Biochemist: Which surface does the binder cover on this target, the phage head-tail adaptor from Clostridium perfringens?

Structural biologist: An exposed strand and its surroundings, where arginines and a lysine lie among a few hydrophobic side chains. All structures and binding outcomes here are computed predictions, with nothing measured experimentally.

Biochemist: The target sequence is: MKVDIGMLRDKCEVVREQITINELGFNEKEYITVCSPYCYREPIDSTAYFSANKSGTTLKYKYYIRRRELDESLFIRYKDKLYNIVHVTKDIRKPLMEILAEVRE

The starting minibinder, 73 residues long, is: GVEEEIRRLARGKTVKAVVIVPDKGDILMAIIELEDKNGVTSEEAVYFPKSELNYTINIILGYGVTDEFVVLV

Structure prediction before any mutation:
Amino acid sequence: MKVDIGMLRDKCEVVREQITINELGFNEKEYITVCSPYCYREPIDSTAYFSANKSGTTLKYKYYIRRRELDESLFIRYKDKLYNIVHVTKDIRKPLMEILAEVRE
Amino acid sequence: GVEEEIRRLARGKTVKAVVIVPDKGDILMAIIELEDKNGVTSEEAVYFPKSELNYTINIILGYGVTDEFVVLV
């Protein structure tokens, strides 16, 4: 099925990780929103992806959003859960980009 | 109406991009990309009937669009 812009009806956040030191000297992790795009999410069979990219057997999702600047150093927050970005696929000639993300435990 | 909704969404923000697509029946959806003063972007959806397409386009153009305005209807 071809995903188009009209299918982007869900919401997610793209966030960056920031480590700060609190008043007691301990490290604290924060996740700072970079953008809040509409998206379309679908589950992906990690077995097939593992063969191509050597990723583990964790459950993965593919997120489609409008093309923008982001890379694998960022995270996706979806319904209060964080996902590691495994791979970003974008083509300057296409309006959408694909983000392969895996659940963070 | 549509003008008041767009005014509320764009208050204090830059309109970067707009994509207008069919939703259902005679309703269209505008996806509006906004950027706040800190550079954080968000996307908002506004729904309006096809009969208000030209009206809605003119309202949005009044705010200025920095990157792109695309109508796919």
């Amino acid at each position: 099925m071809k995903v188009d812009i009209g299918m982007l009806r869900d919401k997610c956040e793209v966030v960056r990780e920031q480590i700060t030191i609190n008043e007691l000297g301990f490290n604290e992790k924060e996740y700072i929103t970079v953008c809040s795009p509409y998206c379309y999410r679908e589950p992906i069979d990690s077995t097939a992806y593992f063969s191509a990219n050597k990723s583990g057997t964790t459950l993965k999702y593919k997120y489609y959003i409008r093309r923008r600047e982001l890379d694998e150093s960022l995270f996706i927050r979806y319904k209060d859960k964080l996902y590691n970005i495994v791979h970003v696929t974008k083509d300057i000639r296409k309006p959408l980009m694909e983000i392969l993300a895996e659940v963070r435990e | 109406g549509v003008e008041e909704e767009i005014r509320r969404l764009a208050r204090g923000k830059t309109v970067k991009a707009v994509v207008i697509v069919p939703d259902k029946g005679d309703i269209l959806m505008a996806i509006i990309e906004l950027e706040d003063k800190n550079g954080v972007t968000s996307e908002e959806a506004v729904y309006f009937p096809k009969s208000e397409l030209n009206y809605t386009i003119n309202i949005i153009l009044g705010y200025g669009v920095t990157d792109e305005f695309v109508v796919l209807v």

The first step is E43D. Binder E43, in strand 3, hydrogen-bonds with target K11, S36 and Y38, rests against P37 and Y38, and forms salt bridges with R66 and R68. In what direction, if any, would binding move?

Structural biologist: Sharply upward, in the prediction. D43 keeps everything except the R66 bridge. The shorter acid may fit against the Y38 backbone with less strain, though the contacts alone don't explain the gain. E43D is carried forward.

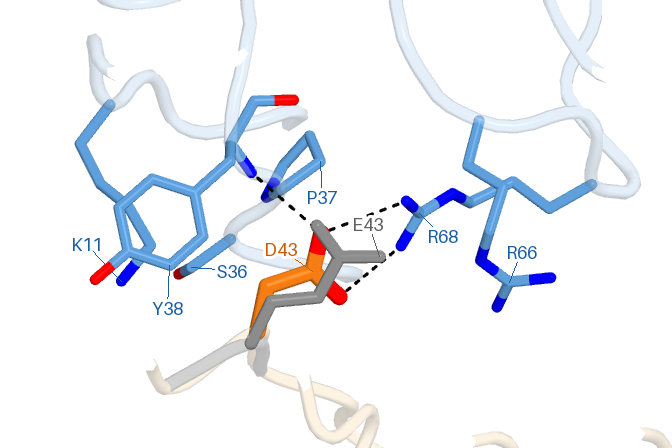
E43D, with the old side chain gray, the new one orange, and target K11, S36, P37, Y38, R66 and R68 blue. The close-ups each come from a single predicted structure, whose polar contacts are dashed; the text counts only contacts that most of the models share.

Biochemist: Binder V70, in strand 4, has no lasting target contact. Tell me whether V70E leaves binding better or worse than in the best design so far.

Structural biologist: Neither; predicted binding looks about equal. E70 finds no partner either, which probably explains it. V70 stays.

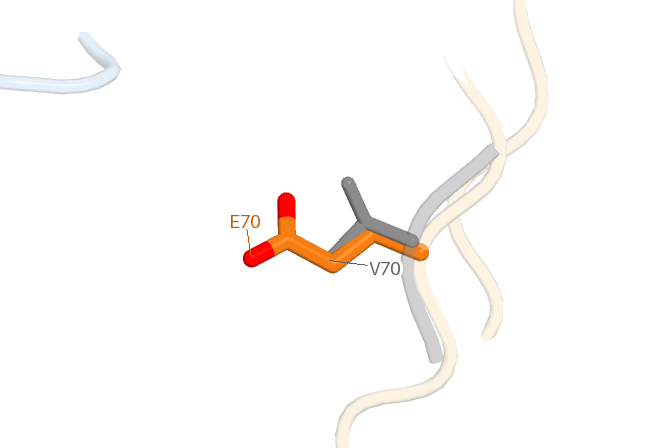
V70E, with no target residue near enough to draw.

Biochemist: In binder strand 2, M29 lies against target R9, and E33 pairs with R66 and R68. In strand 3, binder E44 grazes target Y38. Assume M29R, E33D and E44K are introduced. Is binding predicted to drop?

Structural biologist: No, it's predicted to rise. R29 still lies against R9, despite their like charges, and hydrogen-bonds to the target's L8 backbone. D33 keeps the R68 bridge, K44 sits near target K11, and binder I31 now meets Y38. The added contacts may outweigh the repulsion, but no edit can be credited alone. All three are kept.

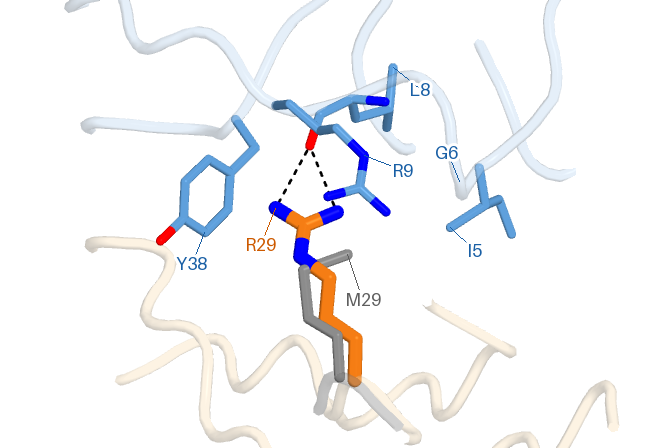
M29R beside target L8, R9 and Y38.

Biochemist: Binder I31 now touches target Y38, binder V40 rests on target T33, and binder K44 is near target K11. What are I31F, V40W and K44M likely to do to binding?

Structural biologist: Likely diminish it greatly, as the prediction finds no reliable way to dock the binder. The larger rings may crowd the interface, but the edits can't be separated. None is kept.

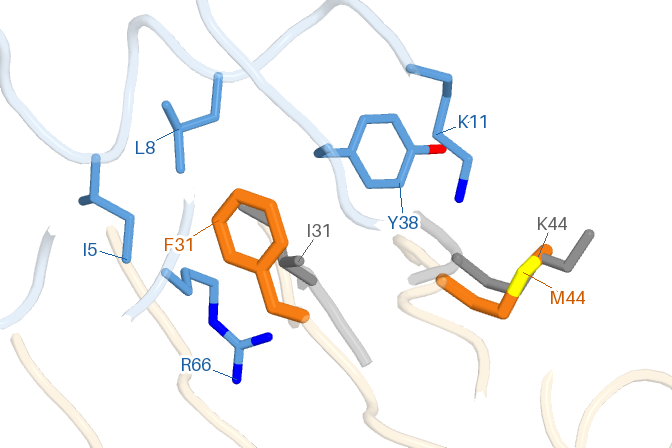
I31F and K44M with target I5, L8, K11, Y38 and R66.

Biochemist: Binder R29 bonds to target L8, binder D43 holds the stretch from S36 to Y38 plus K11 and R68, and binder K44 neighbours K11. Say whether R29M, D43E and K44E together hurt or help.

Structural biologist: They hurt predicted binding badly, leaving no trustworthy placement. These reversions give the starting design with only E33D, so that edit is not enough by itself. Losing R29 and D43 together may be the cost. The best design so far stands.

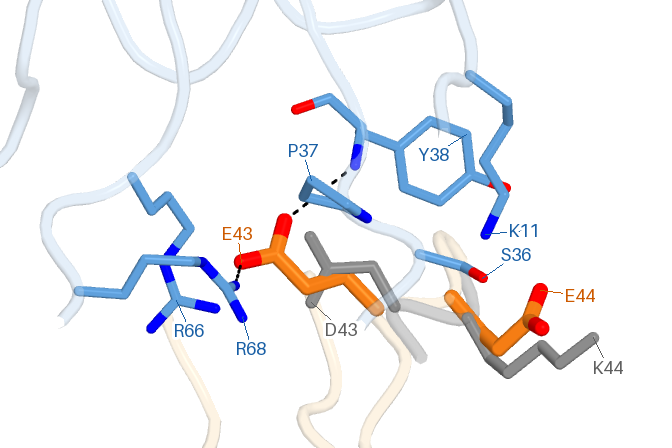
D43E and K44E with target K11, S36, Y38, R66 and R68.

Biochemist: Binder V19, in strand 1, nestles against target I5 and R66, while binder G39, in strand 3, just brushes target V34. Which way, if any, would V19W and G39W move binding?

Structural biologist: Steeply downward in the prediction, with the complex too uncertain to read contacts from. Tryptophan may be too big for either site, and replacing glycine also restricts the backbone. Both edits are dropped.

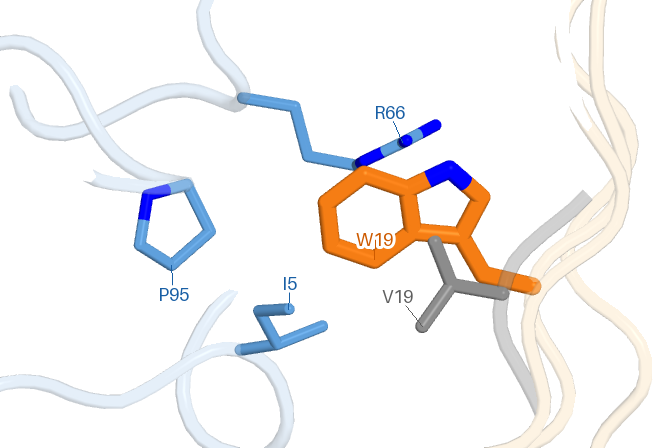
V19W overlaid on the earlier design's pose, with target I5, R66 and P95.

Biochemist: Next come G39A, D43E and E68D. Binder G39 skims target V34, D43 sits by target Y38 and bridges to R68, and binder E68, in strand 4, bridges to target R66. Is binding better or worse than in the best design so far?

Structural biologist: Much worse, as modelled. A39 still skims V34 and E43 adds an R66 bridge, but D68 loses its own, probably for lack of reach. Binder I31, D33 and V40 also let go of target Y38, R68 and T33, respectively, suggesting a wider loosening. Nothing is kept.

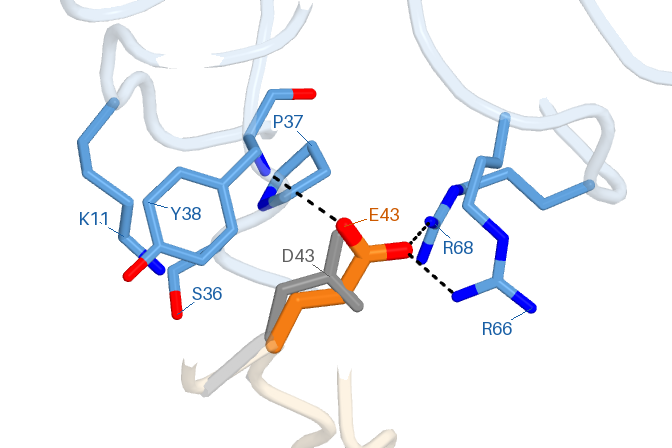
D43E among target K11, S36, P37, Y38, R66 and R68.

Biochemist: Binder V21, in strand 1, leans on target I5, and binder E68 pairs with target R66. Assume V21K and E68M go in. Is binding predicted to drop?

Structural biologist: Yes, it's predicted to drop. K21 bridges to target D4 and touches I5 and G6, while binder M68 and A17 lie against R66. These contacts may not repay the lost salt bridge to R66, though either edit could be responsible. Neither is retained.

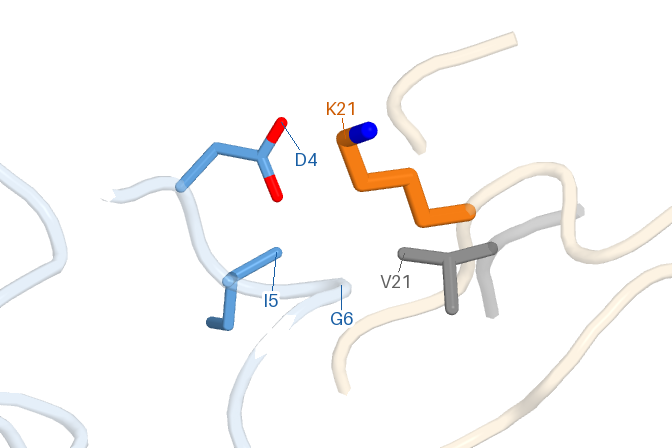
V21K beside target D4, I5 and G6.

Biochemist: Binder D33 bridges to target R68, and binder T41, in strand 3, pairs backbone to backbone with target V34 and S36. What are D33G and T41I likely to do?

Structural biologist: Likely diminish binding severely; no dependable complex is predicted. Glycine removes a charge partner and may loosen strand 2, while isoleucine alters the strand that pairs with the target. Both are discarded.

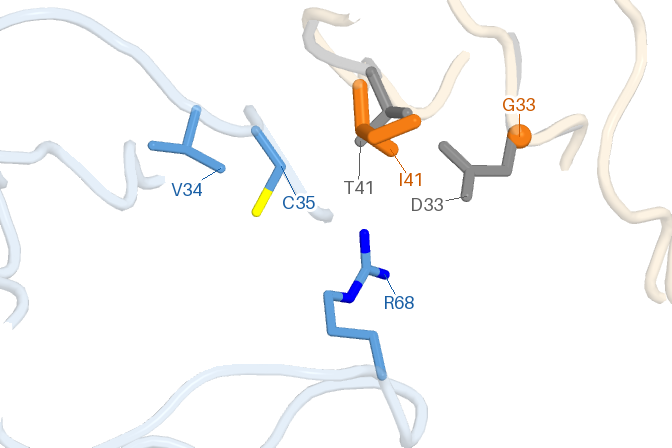
T41I and D33G overlaid on the earlier design's pose, with target V34, C35 and R68.

Biochemist: Binder A17, in strand 1, and G39 lightly touch target R66 and V34, respectively, and binder R29 contacts target L8 and R9. Say whether A17Q, R29D and G39V hurt or help.

Structural biologist: They hurt predicted binding greatly, and the binder's position becomes uncertain. An acid near R9 sounds attractive, but aspartate cannot donate arginine's hydrogen bond to the L8 backbone. Valine might also strain the glycine site. None is adopted.

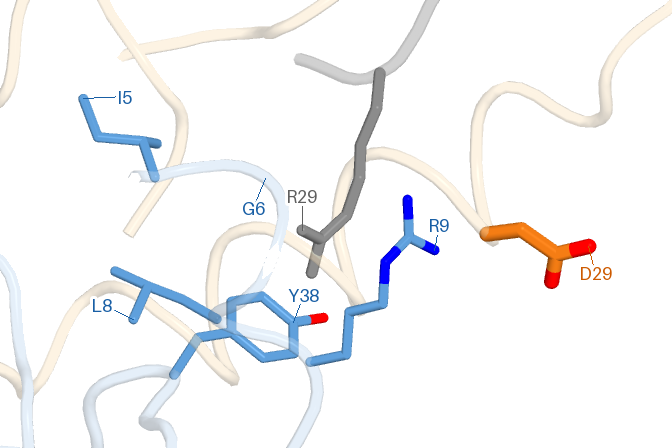
R29D overlaid on the earlier design's pose, with target L8, R9 and Y38.

Biochemist: With binder R29 against target L8 and R9, V40 on target T33, and K44 near target K11, in what direction would R29W, V40N and K44M move binding?

Structural biologist: Far downward, with no convincing arrangement predicted. Any relief from removing the charge near K11 seems outweighed, perhaps by trading a flexible arginine for a bulky ring. The best design so far is unchanged.

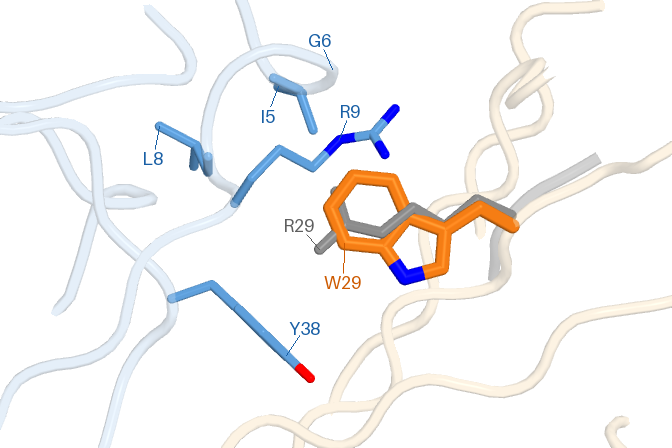
R29W with target I5, G6, L8, R9 and Y38.

Biochemist: From those same contacts with target T33 and K11, tell me whether V40T and K44E leave binding better or worse.

Structural biologist: Better, by the prediction. T40 keeps valine's branched shape and its T33 contact, while E44 grazes target Y38. Removing the repulsion with K11 is a plausible reason, although threonine may contribute. Both are carried forward.

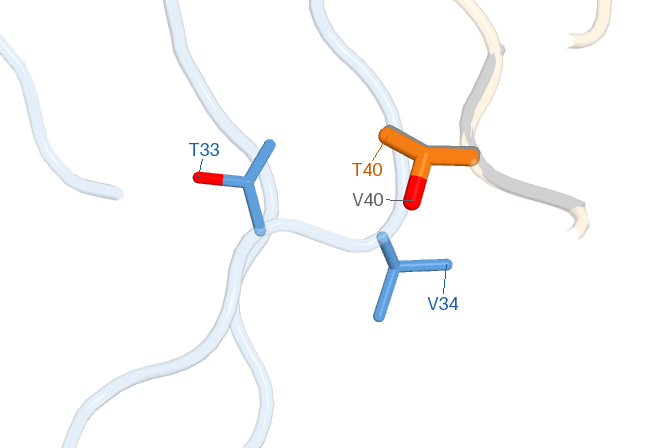
V40T beside target T33 and V34.

Biochemist: Binder T40 now rests on target T33. Assume T40E is introduced. Is binding predicted to drop?

Structural biologist: No, it's predicted to stay level. E40 rests on T33 too, so this contact apparently accepts more than one shape and charge. T40 stays.

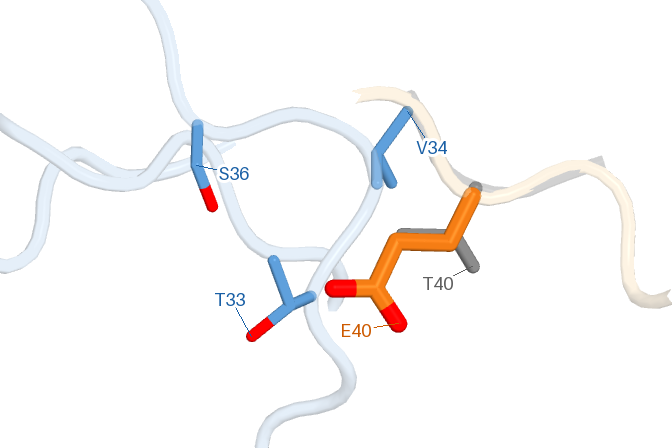
T40E with target T33, V34 and S36.

Biochemist: Binder T40 touches target T33, binder S42 just reaches target K11 and S36, and binder E68 bridges to target R66. What are T40I, S42D and E68F likely to do?

Structural biologist: Likely diminish predicted binding by a lot. D42 gains a K11 salt bridge and presses on S36, but I40 only brushes T33 and V34, and F68 has no lasting contact. Binder I31 and D33 also stop packing against Y38 and R66, respectively. Losing E68 is again a suspect, though never tested alone. All three are dropped.

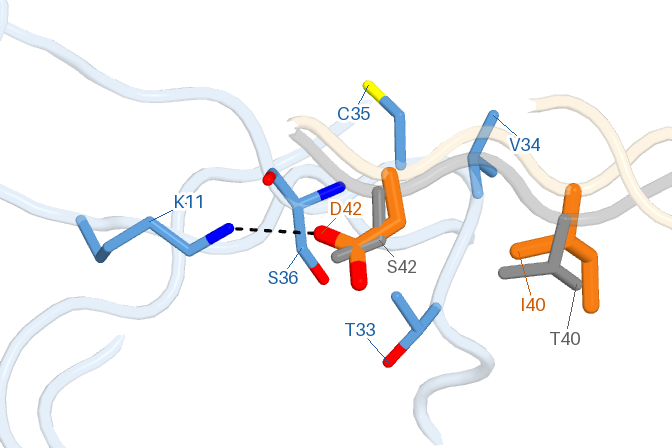
T40I and S42D with target K11, T33, V34, C35 and S36.

Biochemist: Binder T41 shares backbone hydrogen bonds with target V34 and S36. Say whether T41I alone hurts or helps.

Structural biologist: It hurts, with a large predicted loss. I41 keeps those bonds, binder V19 gains contact with target R66, and binder T40 bonds to the T33 backbone. Yet binder I31 leaves Y38, and D33 loses its R66 packing and R68 bridge. Replacing the hydroxyl with a larger hydrocarbon group may shift how neighbouring strand 2 sits. T41 stays.

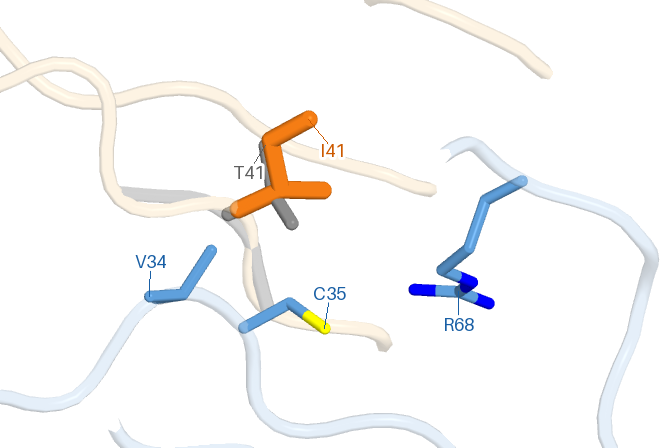
T41I beside target V34, C35 and R68.

Biochemist: Binder D33 now lies against target R66 and bridges to it and R68. Binder S42 grazes target K11 and S36, and D43 holds its site by target Y38 and R68. In what direction, if any, would D33E, S42A and D43E move binding?

Structural biologist: No direction; predicted binding stays about where it is. E33 and E43 each bridge to R66 and R68, A42 grazes S36, and binder I31 loses Y38. Gains and losses may cancel, so the cost of glutamate at 43 seems to depend on its neighbours. These edits aren't kept.

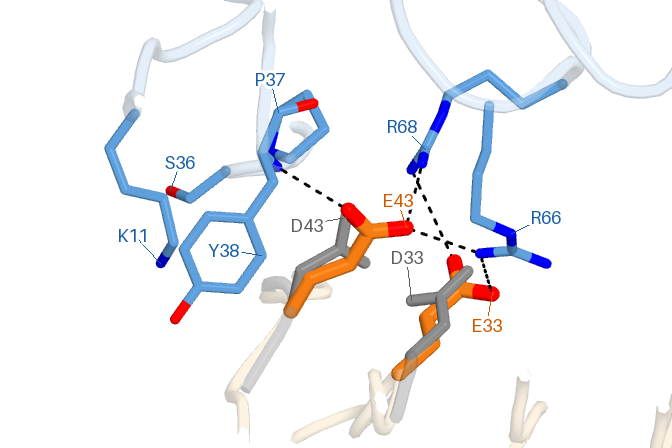
D43E and D33E with target K11, S36, P37, Y38, R66 and R68.

Biochemist: Which design is best overall?

Structural biologist: The one carrying M29R, E33D, V40T and E43D, with position 44 back at its original glutamate. It is predicted to bind far better than the start, with a confidently modelled interface.

Its sequence is: GVEEEIRRLARGKTVKAVVIVPDKGDILRAIIDLEDKNGTTSDEAVYFPKSELNYTINIILGYGVTDEFVVLV

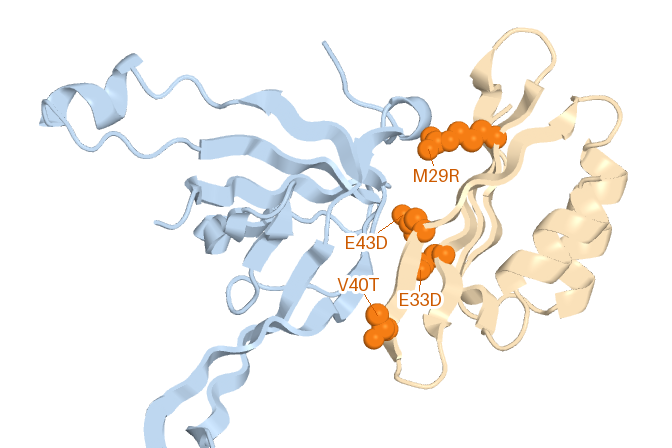
The final complex, with the target pale blue, the binder pale orange, and side chains that differ from the start as orange spheres.

Biochemist: So what does this target want from a binder?

Structural biologist: The predictions favor a strand that pairs with target V34 and S36 through binder positions 41 and 43, with threonine at 41 and an acid at 43. Aspartate is the safer acid there, though glutamate is tolerated in one combination. Other binder acids meet the target's arginines: D33 with R66 and R68, E68 with R66, and D23 with R9. Binder R29 reaches the L8 backbone, while modest hydrophobic side chains supply the packing, V19 on target I5, and I31 and A45 on target Y38. Binder positions 40 and 70 both accept glutamate.

The predictions disfavor isoleucine at 41, even with its backbone bonds intact. Less certainly, because those edits come in groups, they argue against large aromatics at 19, 29, 31 or 40, replacing G39, giving up E68, and placing a positive charge at 44 beside target K11.